The starting design was a 67-residue minibinder of three helices, modelled against a HAD domain-containing protein from Delftia.

Target sequence: MSSLDAIGEECEKRAPVRKPPVLFVDFDDVIALGTPYGGRHLLLRPQPVDLHLHLWHPPALAALLSVVAEAKPAIVLTTTWLRFLDLASARQLFQRTNAALLAEQLHPFGEAPQTVGQTRLQAIDAWMELHGQPKNYGILDDVESGTGLIGSRHDVAGRLFLCELGQGFRPEQVPSVLRVLGGP

Starting binder sequence: MSKLTPEEREAEKERAREFFEYWKRKFRRRGRSVEEDDADEEQLLDLVEYGEGKSARERFREGLDRN

Predicted starting complex, target first:
């Protein structure tokens, strides 16, 4: 038995590197409530001087950051803001708005945009077809844009977490999201 | 970066209308006035129609770079 065989056996005994869980994240009514500011103020001129202080809803952002800090998921954006954001711009936006941890955790293919005629469900399923379905994942959306996800295979599997309009992602939702990202 | 072609400009206007209609539906229920929403939409369409021909992505990136 050669020394190459012994090296091969030791490498095979290592635990495989675990892929991170994936969190699909919307913005509107998840972490951005549109008051006083929202995505449109990023496009209008002049921008409010305090835009970067008031873009995110602080309790929702804090709850999301706590999920991200603990589970360290790869983040895939599903937001309609992808019509004018790309991944680099989203990273910069997070860095400038006290959300740097979201920038750090962006998936290398961290965009699941809706093309013309696609539903939110179809956008997520297209992303999974291209990049593989994660073992552990969650979907954060609101009850309005997330209507097409209700009753889907993701919802039946317990992966869908809906936020109420005007409330955003809430601290009481954190444990359930962590459960699907950590999994037994 | 060159100015938008006429076809690109029309596509940009359509994206702006769709995006703003989405925002009107989503945030109207939170006490926003129709007049404010209509004024914002007119500004965005005017920027697309009569501005320097920059795309929404270019305008957004410029705003980030200045801050």
């Amino acid at each position: 038995m050669s020394s190459l065989d012994a090296i091969g056996e030791e490498c095979e005994k290592r635990a495989p590197v675990r892929k991170p869980p994936v969190l699909f994240v919307d913005f509107d009514d998840v972490i951005a409530l549109g008051t006083p500011y929202g995505g449109r103020h990023l496009l209008l001129r002049p921008q409010p001087v305090d835009l970067h202080l008031h873009l995110w809803h602080p309790p929702a952002l804090a709850a999301l950051l706590s999920v991200v800090a603990e589970a360290k998921p790869a983040i895939v954006l599903t937001t309609t803001w992808l019509r004018f954001l790309d991944l680099a711009s989203a990273r910069q936006l997070f860095q400038r708005t006290n959300a740097a941890l979201l920038a750090e955790q962006l998936h290398p293919f961290g965009e699941a945009p809706q093309t013309v005629g696609q539903t939110r469900l179809q956008a997520i399923d297209a992303w999974m077809e291209l990049h593989g379905q994660p073992k552990n994942y969650g979907i954060l959306d609101d009850v309005e844009s997330g209507t097409g996800l209700i009753g889907s295979r993701h919802d039946v599997a317990g992966r869908l977490f809906l936020c109420e309009l005007g409330q955003g992602f809430r601290p009481e939702q954190v444990p359930s999201v962590l459960r699907v990202l950590g999994g037994p | 970066m060159s100015k938008l072609t006429p076809e690109e400009r029309e596509a940009e206007k359509e994206r702006a209308r769709e995006f703003f209609e989405y925002w009107k539906r989503k945030f109207r229920r939170r006490g926003r006035s129709v007049e404010e929403d209509d004024a914002d939409e007119e500004q965005l369409l005017d920027l697309v129609e009569y501005g320097e021909g920059k795309s929404a992505r270019e305008r957004f990136r410029e705003g980030l770079d200045r801050n």

The first helix laid the binder's F19, F20, Y22, W23 and F27 against the target, while its K26, R29 and R30 formed salt bridges with an acidic patch made up of target D29, D142 and E144. On the second helix, binder D40 and Q43 met target R40, L44 and R45. The third helix set binder F60 and L64 on a largely hydrophobic surface around target L42, L85 and L93. All structures and binding outcomes described here were predicted by computer rather than measured. Each variant was built on, and compared with, the best design up to that point, called the baseline.

The first swap was F27R, and the predicted call was worse binding. In the first helix, binder F27 had rested against target D28, L33 and G34. With arginine there, the binder could not be placed reliably on the target. A positive charge might seem suited to a site beside an aspartate, but the flat, nonpolar ring probably provided a fit that a flexible, charged chain could not. The swap was not kept.

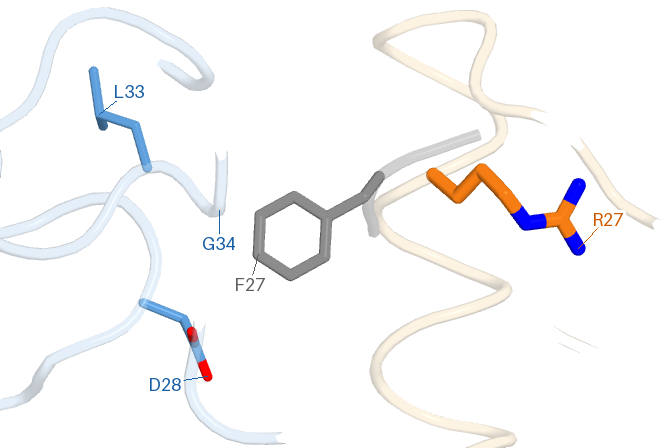
F27R beside target D28, L33 and G34, with the old side chain in gray, the new one in orange and target residues in blue. The close-ups each come from a single predicted structure, whose polar contacts are dashed; the discussion ignores those that don't recur across predictions.

R66A against the baseline was a tie in predicted binding. Binder R66, at the end of the third helix, had only grazed target R96, and alanine made no lasting contact. Elsewhere, binder R30 lost its hydrogen bond to the backbone of target L33 at no apparent cost. The baseline was retained.

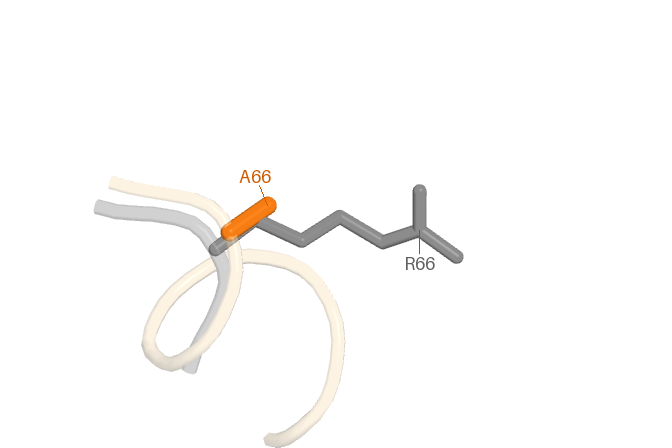
R66A, with no target residue near enough to be drawn.

The complex formed with the K26Q/F60M variant was predicted to be looser than that of the baseline. Binder K26 had formed salt bridges with target D29, D142 and E144, and binder F60 had nestled among target L42, L85, S89 and L93. Glutamine removed the charge and methionine the aromatic ring, and no dependable binding arrangement emerged. Either loss could have been responsible, and both swaps were dropped.

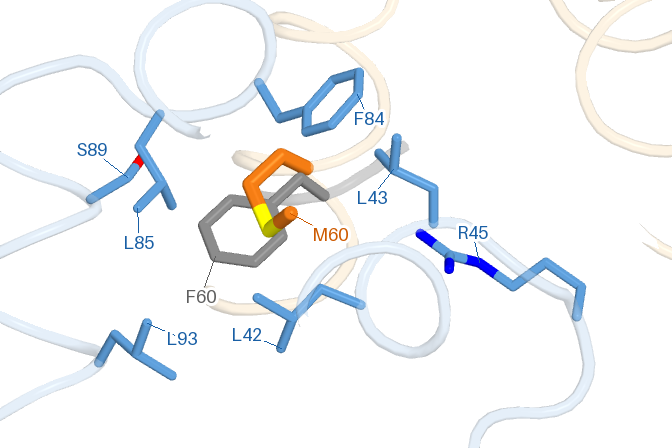
F60M among target L42, L43, F84, L85, S89 and L93.

There was reason to expect that D40L weakened binding. From the second helix, binder D40 had paired with target R40 and lain against target L44. The leucine variant's position on the target was too uncertain for its contacts to be read. Leucine could in principle have suited the neighbouring target leucine, so the missing salt bridge was the more plausible cause. Aspartate was retained.

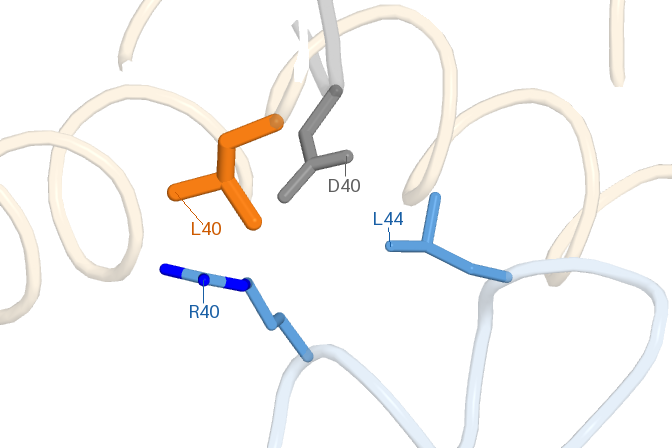
D40L near target R40 and L44, with the variant superimposed on the earlier design's pose.

For R15I/F19Q, both in the first helix, the predicted call was far better binding. Binder R15 had only brushed target R83, whereas I15 settled against it without bringing a like charge. Binder F19 had leaned on target L43 and F84, and Q19 instead hydrogen-bonded to target T80 and R83. Nearby, binder W23 gained contact with target L43 and W81 and a hydrogen bond to target D28, while binder Y22 lost its own bond to that aspartate and its contact with target T80. Removing the phenyl ring may have let the tryptophan seat more fully, although neither swap was tested alone. Both entered the baseline.

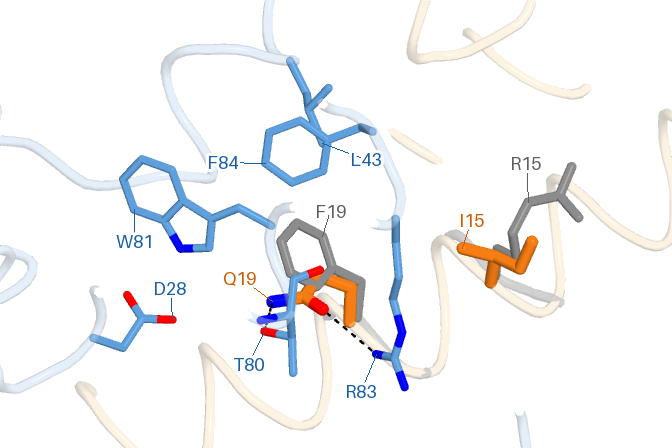
R15I and F19Q with target D28, L43, T80, W81, R83 and F84.

Set against this new baseline, R57H/L64Q came out level in computed binding. In the third helix, histidine preserved the hydrogen bonds that binder R57 had made to the backbone of target L82 and L85. Binder L64 had lain against target S89, Q92 and R96, whereas glutamine hydrogen-bonded to target Q92 and the S89 backbone and touched target L93. Polar contacts seemed to have replaced nonpolar ones without net benefit, and neither swap was carried forward.

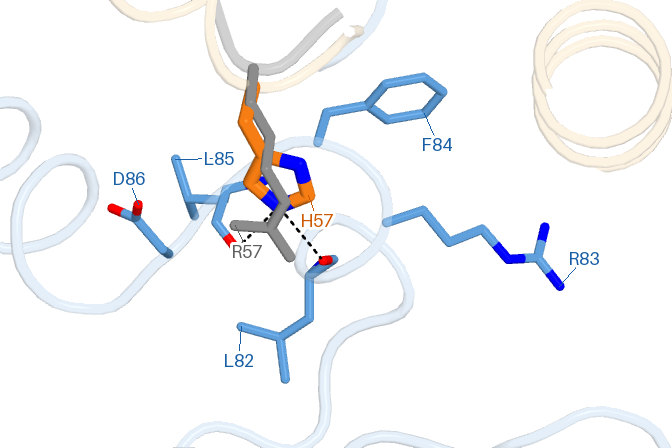
R57H beside target L82, R83, F84, L85 and D86.

The binder bearing W23I was predicted to form a looser complex than the baseline. Binder W23 had hydrogen-bonded to target D28 while fitting against target G39, R40, L43, W81 and F84. Isoleucine reached only target R40, presumably because it lacked both the breadth of the indole ring and its NH donor. Binder Y22 recovered its hydrogen bond to target D28, but this evidently did not compensate, and tryptophan stayed.

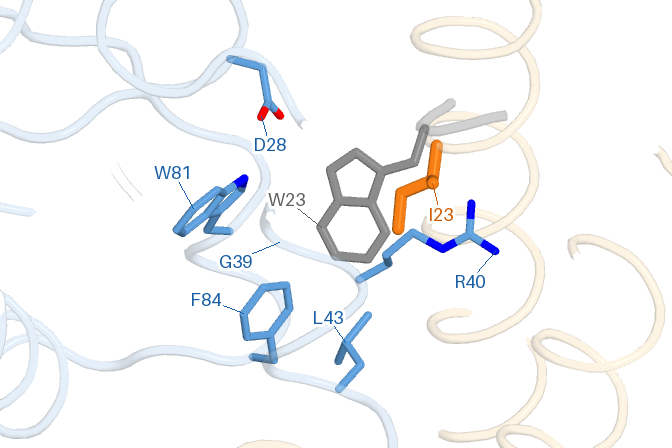
W23I among target D28, G39, R40, L43, W81 and F84.

D37Q was expected to make binding neither stronger nor weaker. Binder D37, in the second helix, had formed a salt bridge with target R40, and glutamine found no stable partner. The binder also shifted, so that its E12 reached target L43 and R45 while its Q19 lost the hydrogen bonds to target T80 and R83. These gains and losses may have cancelled, and the swap was set aside.

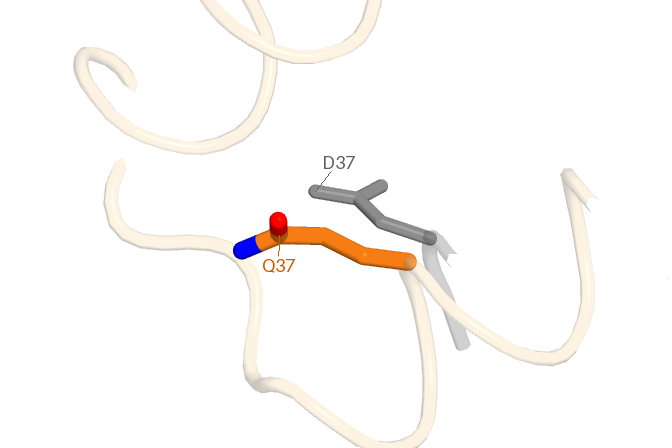
D37Q, with the old binder superimposed on the new pose and no target residue close enough to be drawn.

The predicted call on A56L was better binding. Like the alanine before it, this third-helix leucine only skimmed target L43 and F84, so its direct contacts did not explain the gain. Binder F60 did acquire contact with target F84, while binder R57 ceased to rest on target D86. The larger side chain may have helped by adjusting the packing around it. L56 joined the baseline.

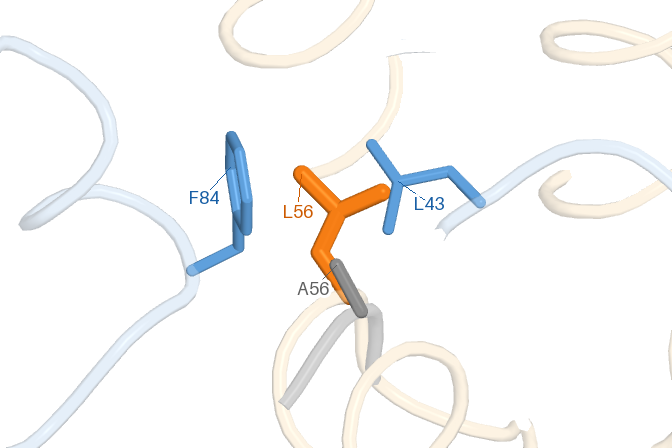
A56L beside target L43 and F84.

Between R25N and the baseline, predicted binding favored neither. Binder R25, in the first helix, had formed a salt bridge with target E144, and the shorter, neutral asparagine held no contact with the target. Binder R59 and F60 meanwhile gained contact with target L43. The bridge appeared to be either dispensable or readily offset, and the baseline stood.

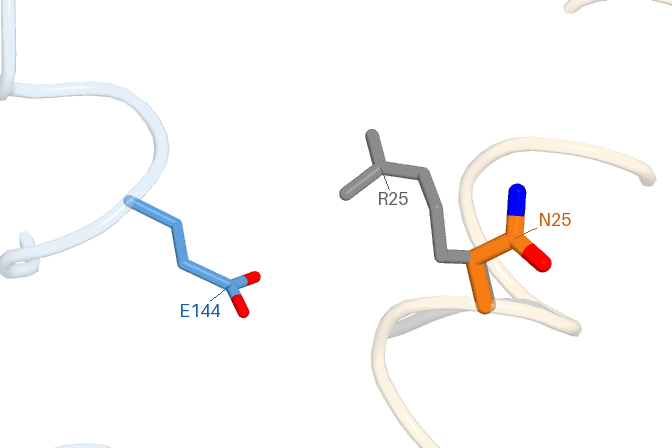
R25N beside target E144.

The complex with the Q43N variant was predicted to be about as tight as that of the baseline. Although shorter by a methylene group, asparagine reproduced this second-helix glutamine's contact with target L44 and its hydrogen bond to the backbone of target R45. Binder L47 also came to rest on those target residues. Either amide seemed adequate, and glutamine was left in place.

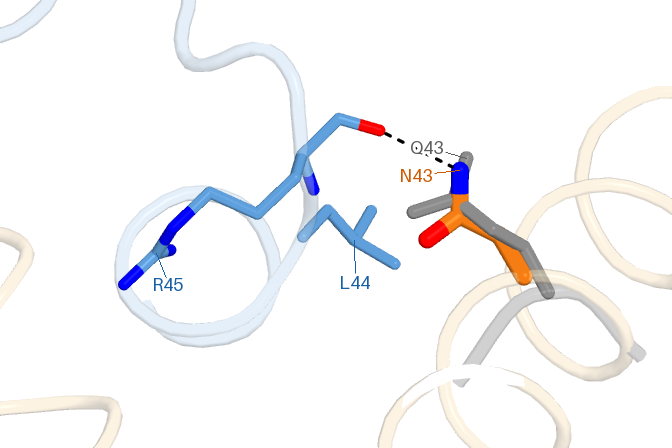
Q43N beside target L44 and R45.

There was reason to expect weaker binding from W23V. Valine scarcely reached target R40 and gave up the tryptophan's hydrogen bond to target D28, along with its fit against target G39, L43, W81 and F84. As with isoleucine, binder Y22 took over the bond to the aspartate without rescuing the variant. The two results suggested that a small, branched side chain could not fill this site, and the swap was discarded.

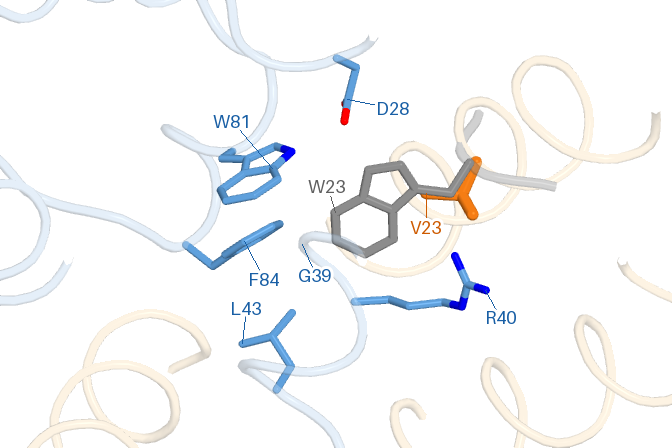
W23V among target D28, G39, R40, L43, W81 and F84.

For N67L, at the binder's C-terminus, the computed call was better binding. Asparagine had made only glancing contact with target Q47, whereas leucine tucked against target L42, L51, H52 and R96. Covering this partly hydrophobic patch probably anchored the end of the chain. Among other adjustments, binder F60 gained contact with target W81, binder Q19 lost its hydrogen bond to target R83, and binder D37 lost its salt bridge with target R40. The swap was carried forward.

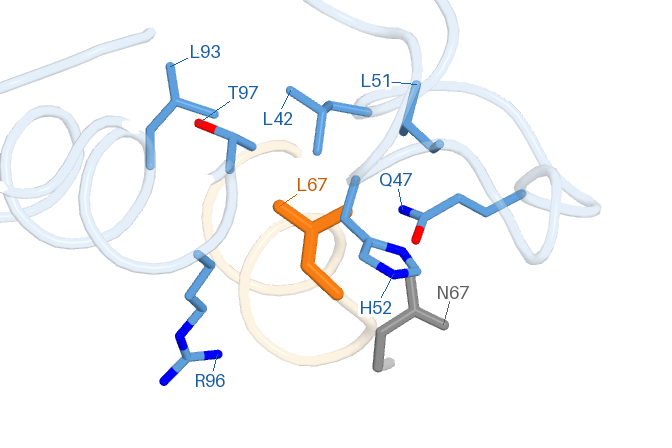
N67L with target L42, Q47, L51, H52 and R96.

D37L against the baseline gave the predicted advantage to the variant. By this stage binder D37 had no persistent partner on the target, and leucine lay against target R40, whose long side chain offered nonpolar surface as well as charge. Glutamine at this position had made no difference on an earlier baseline, which pointed to hydrophobic contact more than to simple removal of the acid. Contacts also moved along the first helix, where binder R25 paired with target E144 and binder W23 lost touch with target L43. L37 became part of the baseline.

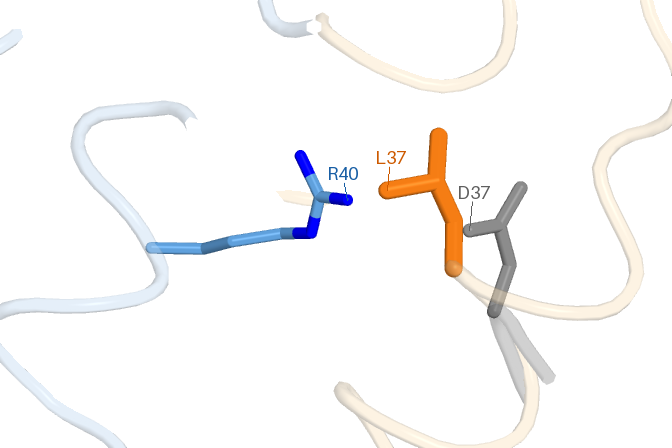
D37L beside target R40.

When R66A was tried on this later baseline, the complex was predicted to be no tighter or looser. Binder R66 now lay against target R45, placing like charges close together, and alanine merely grazed target Q47. Relief of that repulsion may have been balanced by the loss of packing, or the position may simply have mattered little, as the earlier alanine variant had suggested. Arginine remained.

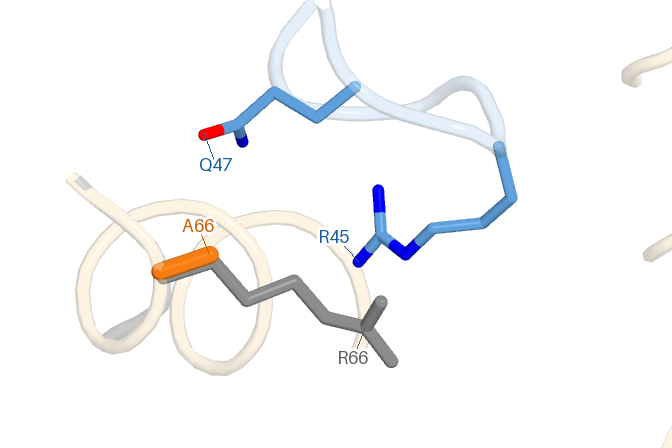
R66A near target R45 and Q47.

K26R/R66A was expected to leave binding about the same. Arginine at binder position 26 kept the lysine's salt bridges with target D29 and D142 and added one with target E144, but binder R29 lost its own bridge to that glutamate. Binder A66 again only brushed target Q47. Since R66A alone had been neutral, the acidic patch appeared to accept either basic residue. Neither swap was adopted.

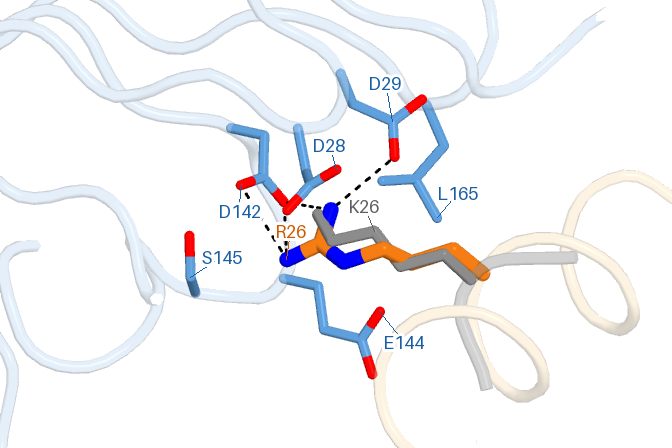
K26R among target D28, D29, D142, E144, S145 and L165.

On R25K/Q43V, the predicted call was no difference. Lysine maintained the salt bridge between binder position 25 and target E144. Valine at binder position 43 still touched target L44 but, lacking an amide, lost the hydrogen bond to the backbone of target R45, while binder F60 gained contact with target W81. Unless the changes offset one another, that hydrogen bond contributed little. The baseline was unchanged.

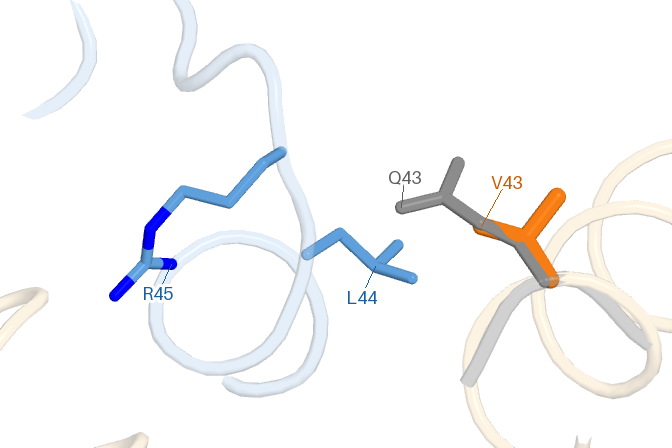
Q43V beside target L44 and R45.

The best design overall therefore carried R15I/F19Q/D37L/A56L/N67L. It was predicted to bind far better than the starting design, and its interface was modelled with confidence.

Final binder sequence: MSKLTPEEREAEKEIAREQFEYWKRKFRRRGRSVEELDADEEQLLDLVEYGEGKSLRERFREGLDRL

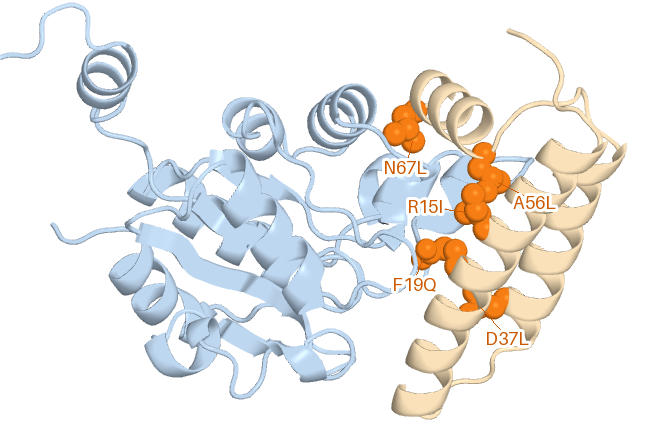
The whole final complex, with the target in pale blue, the binder in pale orange and the side chains that differ from the start as orange spheres.

Taken together, the predictions favored a binder with an aromatic centre on its first helix. The clearest preference was for tryptophan at binder position 23, hydrogen-bonded to target D28 and fitted against target G39, R40, W81 and F84. Phenylalanine was preferred to arginine at binder position 27, and the pairing of a nonpolar I15 with a hydrogen-bonding Q19, near target R83 and T80, brought the largest predicted gain. Leucine was favored at binder position 37 against target R40, at position 56 near target L43 and F84, and at position 67 on the patch around target L42 and L51.

Around these contacts, the predictions favored complementary charge, with aspartate at binder position 40 facing target R40 and lysine or arginine at binder position 26 facing target D29 and D142. The case for that basic residue was shared with binder F60, on the surface around target L42 and L85, because the charge and the ring were only removed together. Binder positions 25, 43 and 66 tolerated the swaps tried, as did 57 and 64 when changed as a pair. The changes to avoid were shrinking W23 to a branched aliphatic residue, putting arginine in place of F27, trading the D40 salt bridge for leucine, and giving up the charge of K26 together with the ring of F60.